Side-chain replacements in a nanobody designed against ribonuclease VapC

The target is a bacterial ribonuclease, VapC: MVRALFDTNILIDYLSGILQAKKELAHYEYRAISTITWMEVMVGAQPDDEAAIRGWLASFDVLELDSQIADRAVAIRRTKKLRLPDAIVRATAQVHSLLLVSRNTKDFSADEPGIRVPYKV

The starting nanobody, numbered sequentially along its chain: QVQLVESGGGLVQPGGRLRLSCAASGFDFDKYLMQWYRQSPGTERELVAAIYADGDTADYGDSVKGRFTISRDNAKTTVYLEMNSLKPEDTATYYCSARGPKDSYWGRGTQVTVSS

Folding the sequences together gives this model.
């Protein structure tokens, strides 16, 4: 059973009605997001949508930024050209042994272990 | 000018049925996810049903599965909600919503009241 952590762009695609995102999310019984992703989705929510989006986000396991993830994110930031929010997302997936699902090919290579780029839009 | 105009609401007895319509204009309807939301006073707005642009893929809220059916007619640029086996808990204002890659739109809502 593959356990996955989703980057913000997958969630935004779903909320924007992109069918490939719906299909991708449906492949996983366990679905997680980082606190960074939760925040990024909520910042973009319009007032009329906020309660529904918050309820939908509750269906994910929202993984907190703890000291172990922070240390890992620092290490990632130092060795790779990732902005700190992306480094935290990657660290969250690594610390929790989750497949990172993202469309961000600029920062996350599908050639790296533990990264999945499921579709292009 | 984008418009979403809901109709078909009303007063109905428990166990009854209604069909809601949402007539859409002013945008490329065929590319949008169409949704129905509802809200009762004192509660948060909740997703009732969604139908994707393909016209075949639909999602439903847990409380309405098996009782409600969403559909769309791209030629008439209209989305429908067939509501069966209505319960007092279904009493709410029902809102049509359209969601696209860059934007989203909301209708003004139509009232559904389920009461003896």
């Amino acid at each position: 059973m593959v356990r996955a952590l989703f980057d913000t762009n997958i969630l935004i695609d779903y909320l924007s009605g992109i069918l490939q995102a719906k299909k991708e999310l449906a492949h996983y019984e366990y679905r997680a997001i980082s606190t960074i992703t939760w925040m990024e989705v909520m910042v973009g929510a319009q007032p009329d949508d906020e309660a529904a989006i918050r309820g939908w986000l509750a269906s994910f396991d929202v993984l907190e930024l703890d000291s172990q993830i922070a240390d890992r994110a620092v290490a990632i930031r130092r060795t790779k050209k990732l902005r700190l929010p992306d480094a935290i997302v990657r660290a969250t997936a690594q610390v929790h042994s989750l497949l990172l699902v993202s469309r961000n090919t600029k920062d996350f290579s599908a050639d790296e272990p533990g990264i999945r780029v499921p579709y292009k839009v | 000018q984008v418009q979403l105009v809901e109709s078909g609401g009303g007063l109905v007895q428990p166990g009854g049925r209604l069909r809601l319509s949402c007539a859409a204009s002013g945008f490329d309807f065929d590319k949008y996810l169409m949704q129905w939301y509802r809200q009762s006073p004192g509660t948060e707005r909740e997703l009732v049903a969604a139908i994707y642009a393909d016209g075949d893929t639909a999602d439903y809220g847990d409380s309405v599965k098996g009782r409600f059916t969403i559909s769309r007619d791209n030629a008439k640029t209209t989305v429908y909600l067939e509501m069966n086996s209505l319960k007092p808990e279904d009493t709410a204002t029902y809102y049509c919503s359209a969601r696209g890659p860059k934007d989203s739109y909301w209708g003004r809502g139509t009232q559904v009241t389920v009461s003896s």

All structures and outcomes below are computed predictions and may not reflect real binding.

Trial 1 made Y52F+T57S+P101A in the binder. In CDR2, Y52 lay against target G17, L19 and K22, and T57 against L19 and K22, while P101 in CDR3 grazed target S16. The replacements were predicted to destabilize the complex, and no reliable pose emerged. Each trimmed a side chain, but their effects could not be separated. The starting design remained the parent sequence, the best so far.

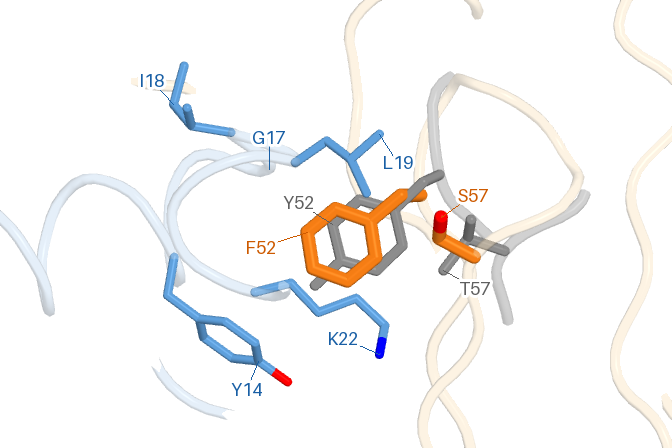
Y52F and T57S near target G17, L19 and K22, with old side chains gray, new ones orange and target residues blue. Here and below, any dashes link polar atoms that lie close in one sampled model; the description keeps to bonds found in a majority of the models.

Trial 2 made L33F in CDR1, where leucine rested on target G17. Set against the parent sequence, the variant was far superior in predicted binding. F33 covered both S16 and G17, and binder R45 gained a salt bridge to target D48. Glycine leaves its backbone exposed, and a flat ring probably covered that surface better. L33F was carried forward.

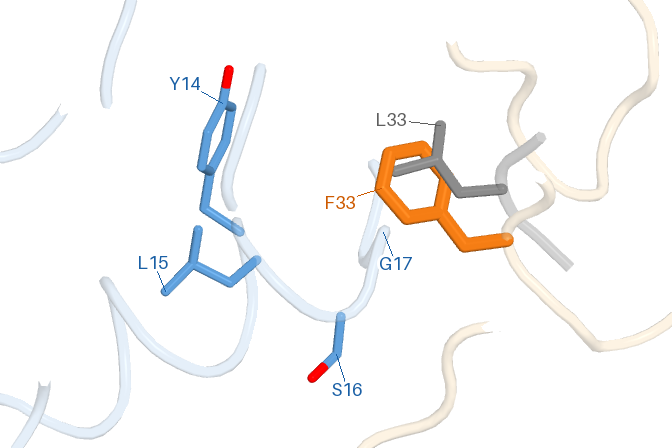
L33F beside target S16 and G17.

Trial 3 made Y52V+A53T+G100N. Binder Y52 lay across target G17, L19 and K22, A53 had no lasting contact, and G100 brushed S16. The set was a large loss for predicted binding and gave no dependable pose. Valine may have been too short to span the tyrosine's surface.

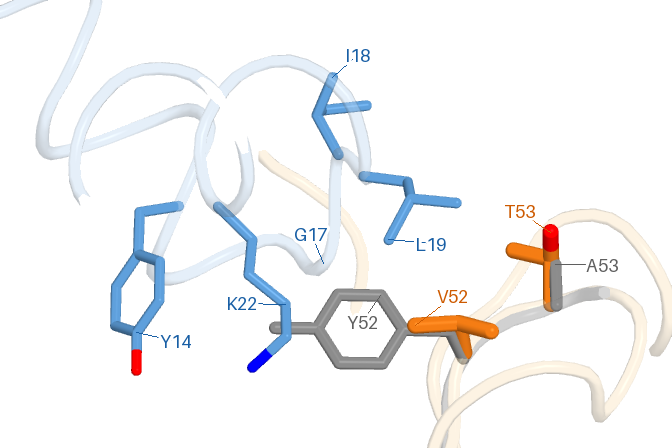
Y52V and A53T, overlaid on the earlier pose, near target G17, L19 and K22.

Trial 4 made F33R+A53T+P101F. Binder F33 covered target S16 and G17, A53 had no regular partner, and P101 only skimmed S16. The variant was predicted to underperform the parent sequence by a wide margin. Its placement was uncertain, so no contact explained the result or singled out a replacement.

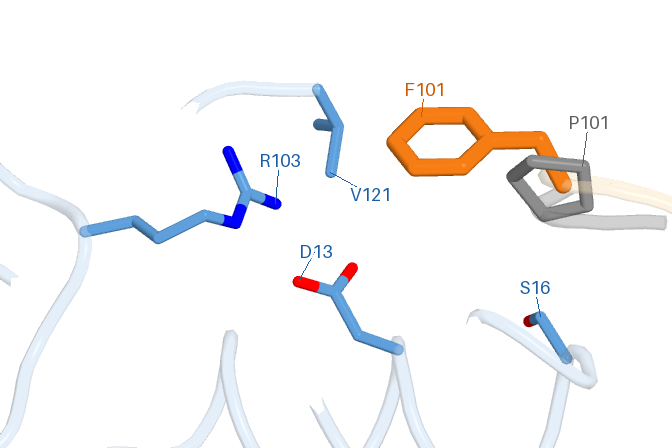
P101F, overlaid on the earlier pose, near target D13, S16 and V121.

Trial 5 made F33E+Y52E+P101L, changing the binder's two rings over target G17 and the proline beside S16. Relative to the parent sequence, this seemed in the prediction to strongly disfavor complex formation, and the binder found no settled position. Carboxylates are costly to bury against backbone and leucine, which may have contributed.

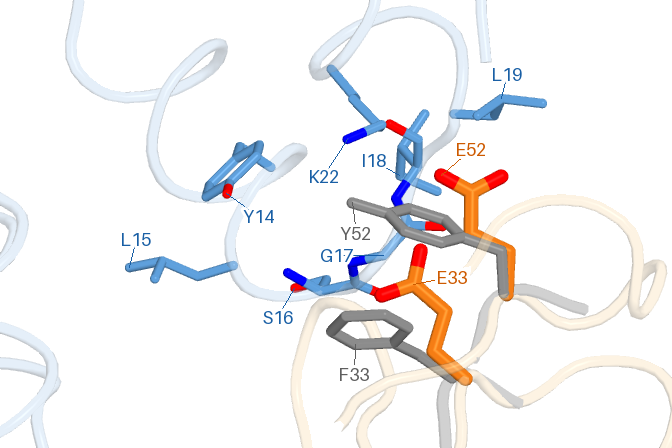
Y52E and F33E, overlaid on the earlier pose, near target S16, G17, L19 and K22.

Trial 6 made G100N+P101F+K102P in CDR3. Binder G100 and P101 had only glancing contact with target S16, and K102 had no steady partner. Predicted affinity climbed. F101 nestled among target I12, L15, G44, A45 and I53, the backbones of P102 and S104 hydrogen-bonded to Q46, and N100 still only grazed S16. Binder Y37 reached target A52, while binder E44 left A51 and the R45 salt bridge disappeared.

Burying a ring in this hydrophobic patch plausibly helped, with proline perhaps holding the loop in shape. P101F had also appeared in trial 4, however, and could not be credited alone. All three replacements entered the parent sequence.

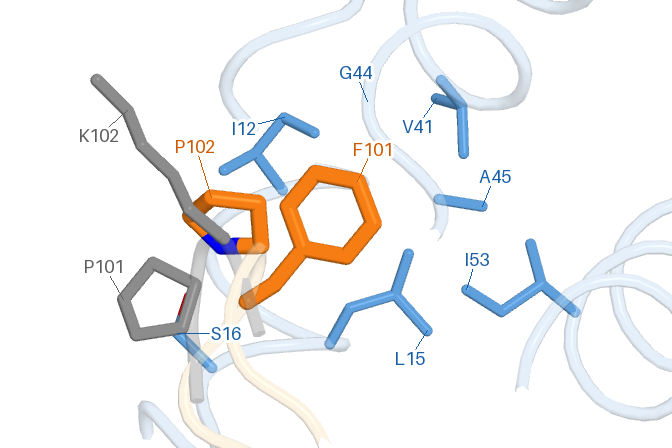
P101F and K102P, with the old binder overlaid on the new pose, near target I12, L15, G44, A45 and I53.

Trial 7 made F33R+Y52V+T57D. Binder F33 now rested on target G17, Y52 on G17, L19 and K22, and T57 on the latter two. The combination was predicted to destabilize the complex severely and yielded no trustworthy pose. Three neighboring supports had changed at once, leaving the cause open.

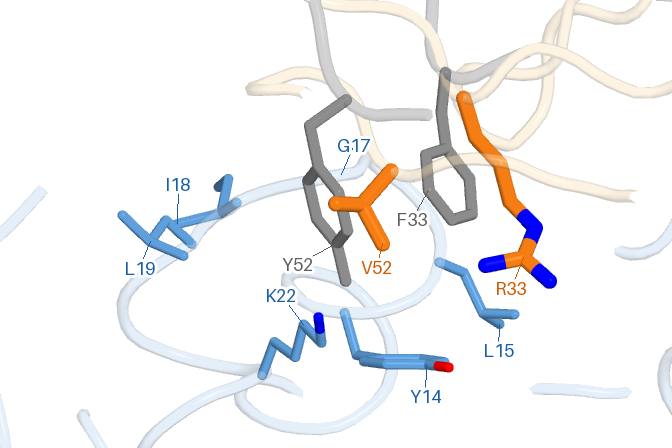
Y52V and F33R near target G17, L19 and K22.

Trial 8 made T57D+A58W+D103N. Binder T57 touched target L19 and K22, A58 had no stable contact, and D103 brushed Q46. Compared with the parent sequence, predicted binding was inferior. D57 stayed on L19 and formed a salt bridge with K22, the W58 backbone hydrogen-bonded to K22, and N103 remained marginal, but Y52 lost L19. Exposed polar bonds compete with water and may not have repaid the lost packing.

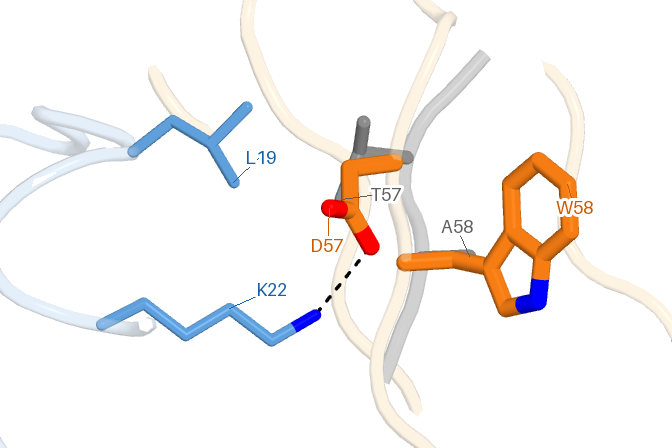
T57D and A58W beside target L19 and K22.

Trial 9 made Y52G+D59E+S104G. Binder Y52 spanned target G17, L19 and K22, D59 formed a salt bridge with K22, and S104 hydrogen-bonded to Q46 and D49. This was a heavy loss for computed binding, with no credible pose. The glycines removed side chains from two separate contact regions, and either removal might have sufficed.

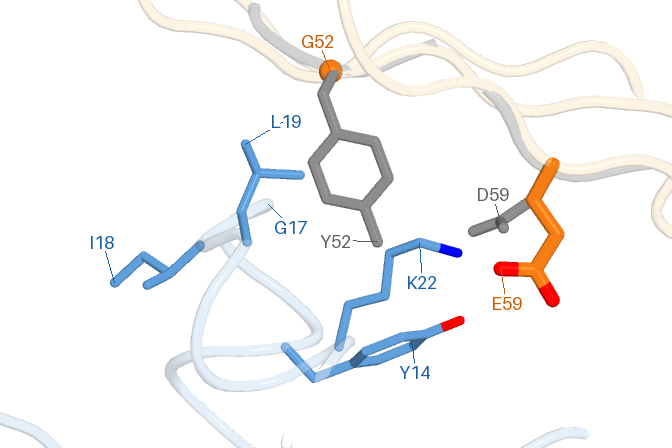
D59E and Y52G, overlaid on the earlier pose, near target G17, L19 and K22.

Trial 10 made Y52V alone, replacing the binder ring over target G17, L19 and K22. In the prediction it fell far short of the parent sequence and lost a defined pose. Hydrophobic character evidently was not enough without the ring's reach. This replacement could by itself have accounted for trial 7, and perhaps trial 3.

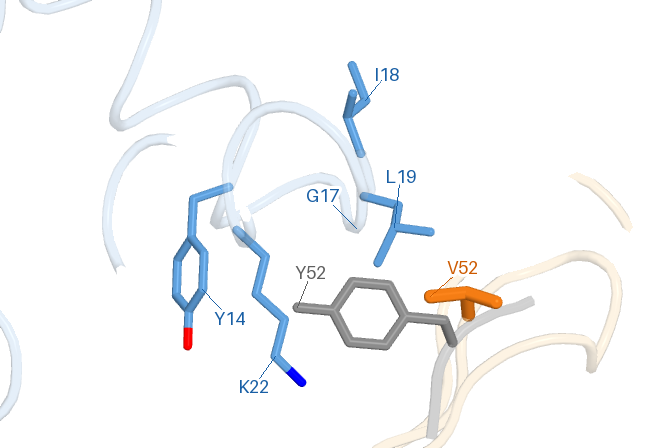
Y52V near target G17, L19 and K22.

Trial 11 made T57D alone, where binder threonine met target L19 and K22. Relative to the parent sequence, it was predicted to disfavor complex formation. D57 kept L19 but lost K22, and the salt bridge of trial 8 did not appear. A nearby lysine thus did not guarantee an ion pair, and the charge may have sat poorly against leucine.

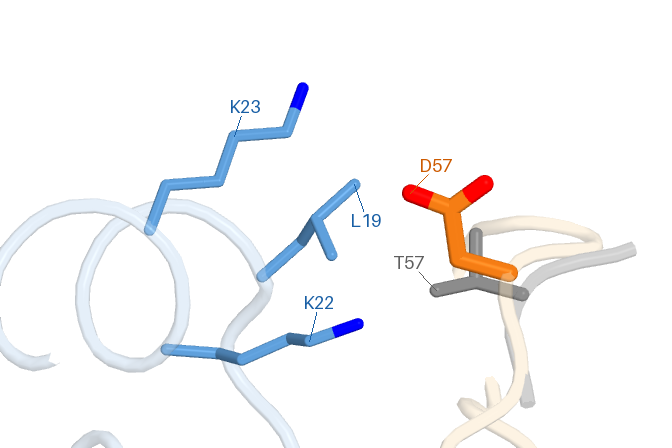
T57D beside target L19 and K22.

Trial 12 made T57N+R99P+D103A. Binder T57 lay on target L19 and K22, R99 leaned on L15 and formed a salt bridge with D49, and D103 skimmed Q46. Predicted affinity dropped sharply, and no clear pose remained. Proline could supply neither arginine's reach nor its charge, a plausible though unisolated cause.

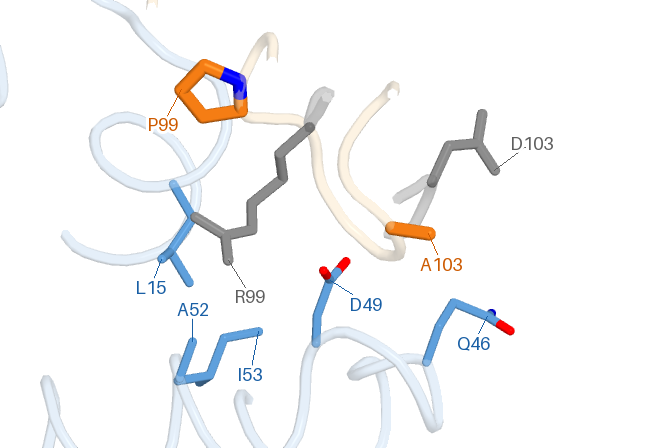
R99P and D103A near target L15, Q46 and D49.

Trial 13 made T57V, exchanging a hydroxyl for a methyl in the binder residue against target L19 and K22. This was predicted to destabilize the complex greatly, leaving the pose unresolved. Since the two side chains have nearly the same shape, threonine's hydroxyl probably mattered, although the contacts did not show how.

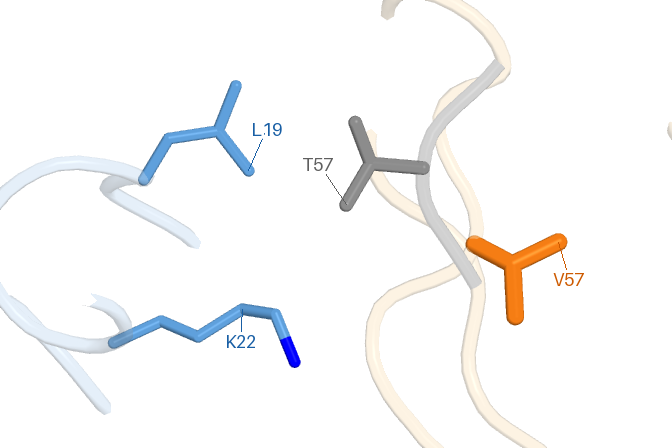
T57V, overlaid on the earlier pose, beside target L19 and K22.

Trial 14 made S104N, where binder serine hydrogen-bonded to target Q46 and D49. Against the parent sequence, computed binding was far inferior, with no convincing pose. Asparagine also forms hydrogen bonds, but its larger amide may not have fitted where the short hydroxyl did.

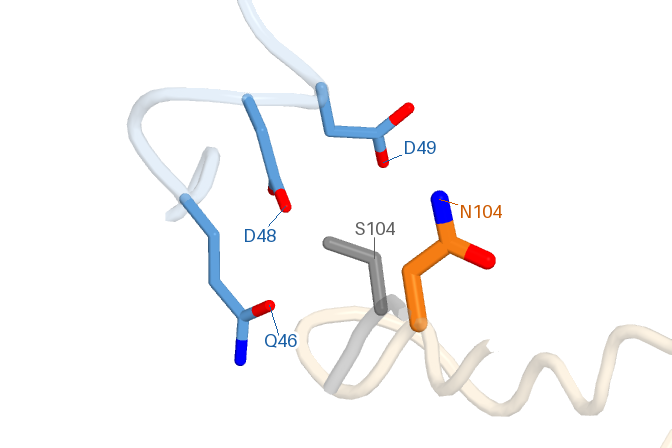
S104N near target Q46, D48 and D49.

Trial 15 made T57V+D103E+S104P. Binder T57 touched target L19 and K22, D103 grazed Q46, and S104 bonded to Q46 and D49. The set was a major loss for predicted binding and could not be placed reliably. T57V alone had done as much, so little was learned about the others, although proline lacks both serine's hydroxyl and its backbone NH.

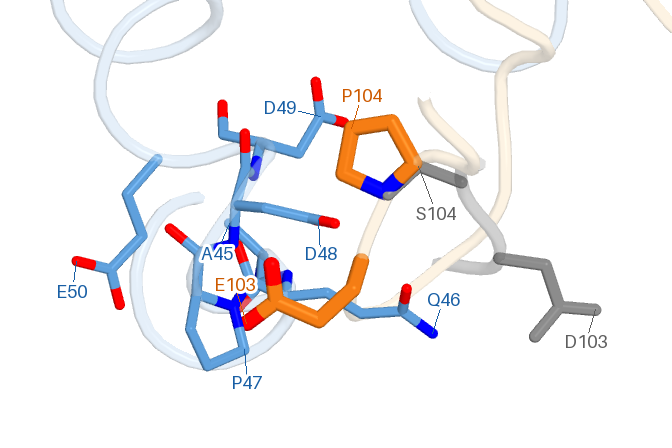
S104P and D103E, overlaid on the earlier pose, near target Q46, D48 and D49.

Trial 16 made Y52W+N100G+D103G. Binder Y52 covered target G17, L19 and K22, while N100 and D103 lightly touched S16 and Q46, respectively. The variant was predicted to underperform the parent sequence badly. W52 kept the tyrosine's partners and, like F33, reached target Y14. G100 formed a backbone hydrogen bond with L15, and G103 brushed Q46 and D49, but S104 lost its bonds to Q46. That loss, or a loop loosened by glycines, may have outweighed the added contacts.

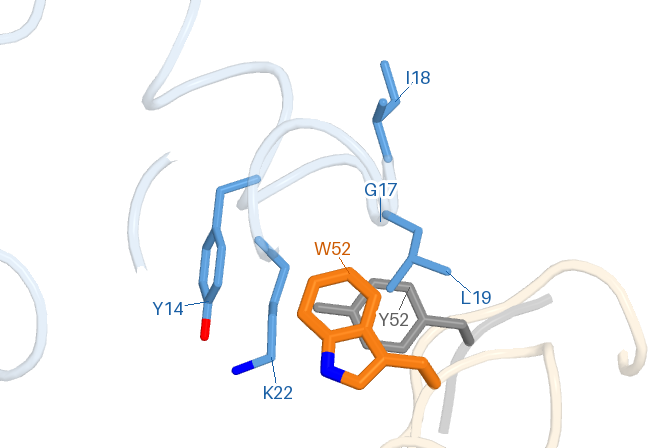
Y52W near target Y14, G17, L19 and K22.

Trial 17 made P102A, at a binder proline whose backbone hydrogen-bonded to target Q46. Relative to the parent sequence, it seemed strongly to disfavor the modelled complex, and no firm pose was found. Alanine could offer the same carbonyl, so proline's likely contribution was to restrain the loop next to F101.

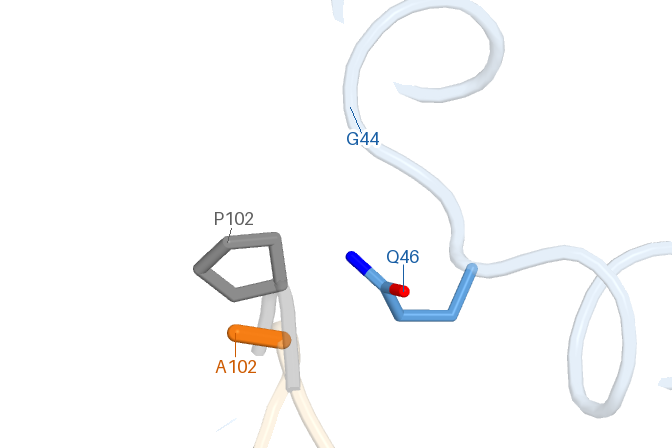
P102A near target G44 and Q46.

Trial 18 made R99I, where binder arginine lay along target L15 and paired with D49. Predicted affinity fell steeply, and the pose became indeterminate. Isoleucine might pack against leucine but could not pair with aspartate, suggesting that this position needed length and positive charge together.

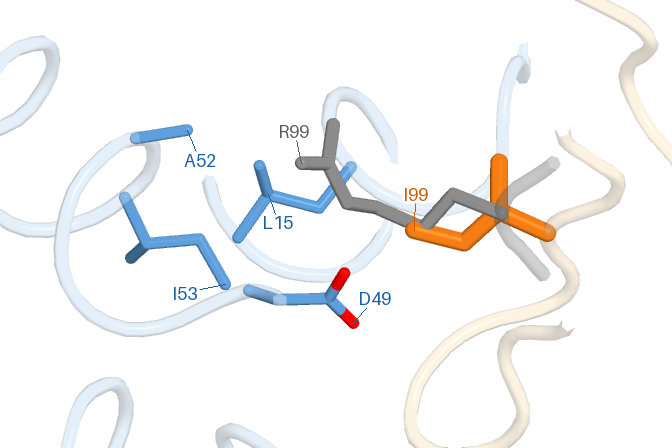
R99I near target L15 and D49.

Trial 19 made Y32H+F33R+D103N. Binder Y32 in CDR1 had no consistent contact, F33 rested on target G17, and D103 brushed Q46. The set was predicted to stabilize the complex greatly and became the parent sequence. H32 hydrogen-bonded to the S16 backbone and packed against I18, R33 lay on G17 with a backbone-to-backbone hydrogen bond, and N103 had no lasting contact. Binder Y52 also reached I18, D54 reached L19, and R99 bonded to the L15 backbone. Binder Y37 left A52, D59 lost its salt bridge, and the S104 backbone released Q46.

A closer fit along the target's L15 to L19 stretch probably explained the gain. F33R and D103N had both appeared in poorer variants with other companions, so the credit belonged to the combination.

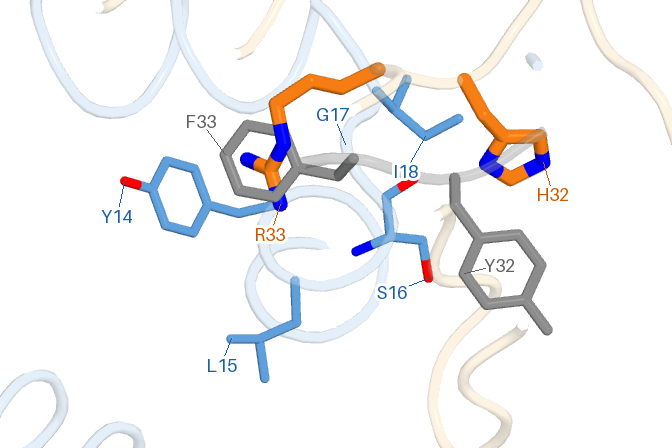
F33R and Y32H beside target S16, G17 and I18.

The best design overall came from trial 19. It carried Y32H+L33R+G100N+P101F+K102P+D103N, had a confidently modelled interface, and was predicted to bind far better than the start.

Its sequence: QVQLVESGGGLVQPGGRLRLSCAASGFDFDKHRMQWYRQSPGTERELVAAIYADGDTADYGDSVKGRFTISRDNAKTTVYLEMNSLKPEDTATYYCSARNFPNSYWGRGTQVTVSS

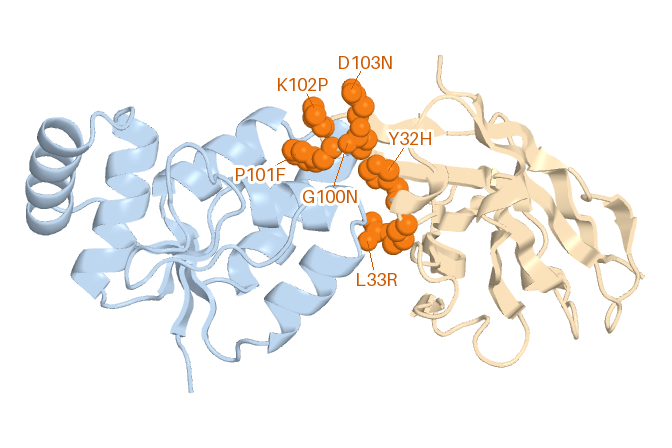
The whole final complex, with the target pale blue, the binder pale orange and side chains that differ from the start as orange spheres.

Along the target's S16 to K22 stretch, the predictions favored close packing and hydrogen bonds to exposed backbone. Binder H32 with R33 served best here, although phenylalanine at 33 had itself improved on leucine. Position 52 favored tyrosine across G17, I18, L19 and K22, and position 57 favored threonine against L19.

At the target patch formed by I12, L15, V41, G44, A45 and I53, the predictions favored a buried ring at binder position 101 with proline beside it at 102. Target D49 was best met by the long, positive R99, which also lay along L15, and by the small hydroxyl of S104.

The predictions argued against shrinking Y52, putting valine or aspartate at 57, removing the charge of R99, relaxing P102 to alanine or enlarging S104. They also gave little reason to pursue a salt bridge to target K22, which the best design did without.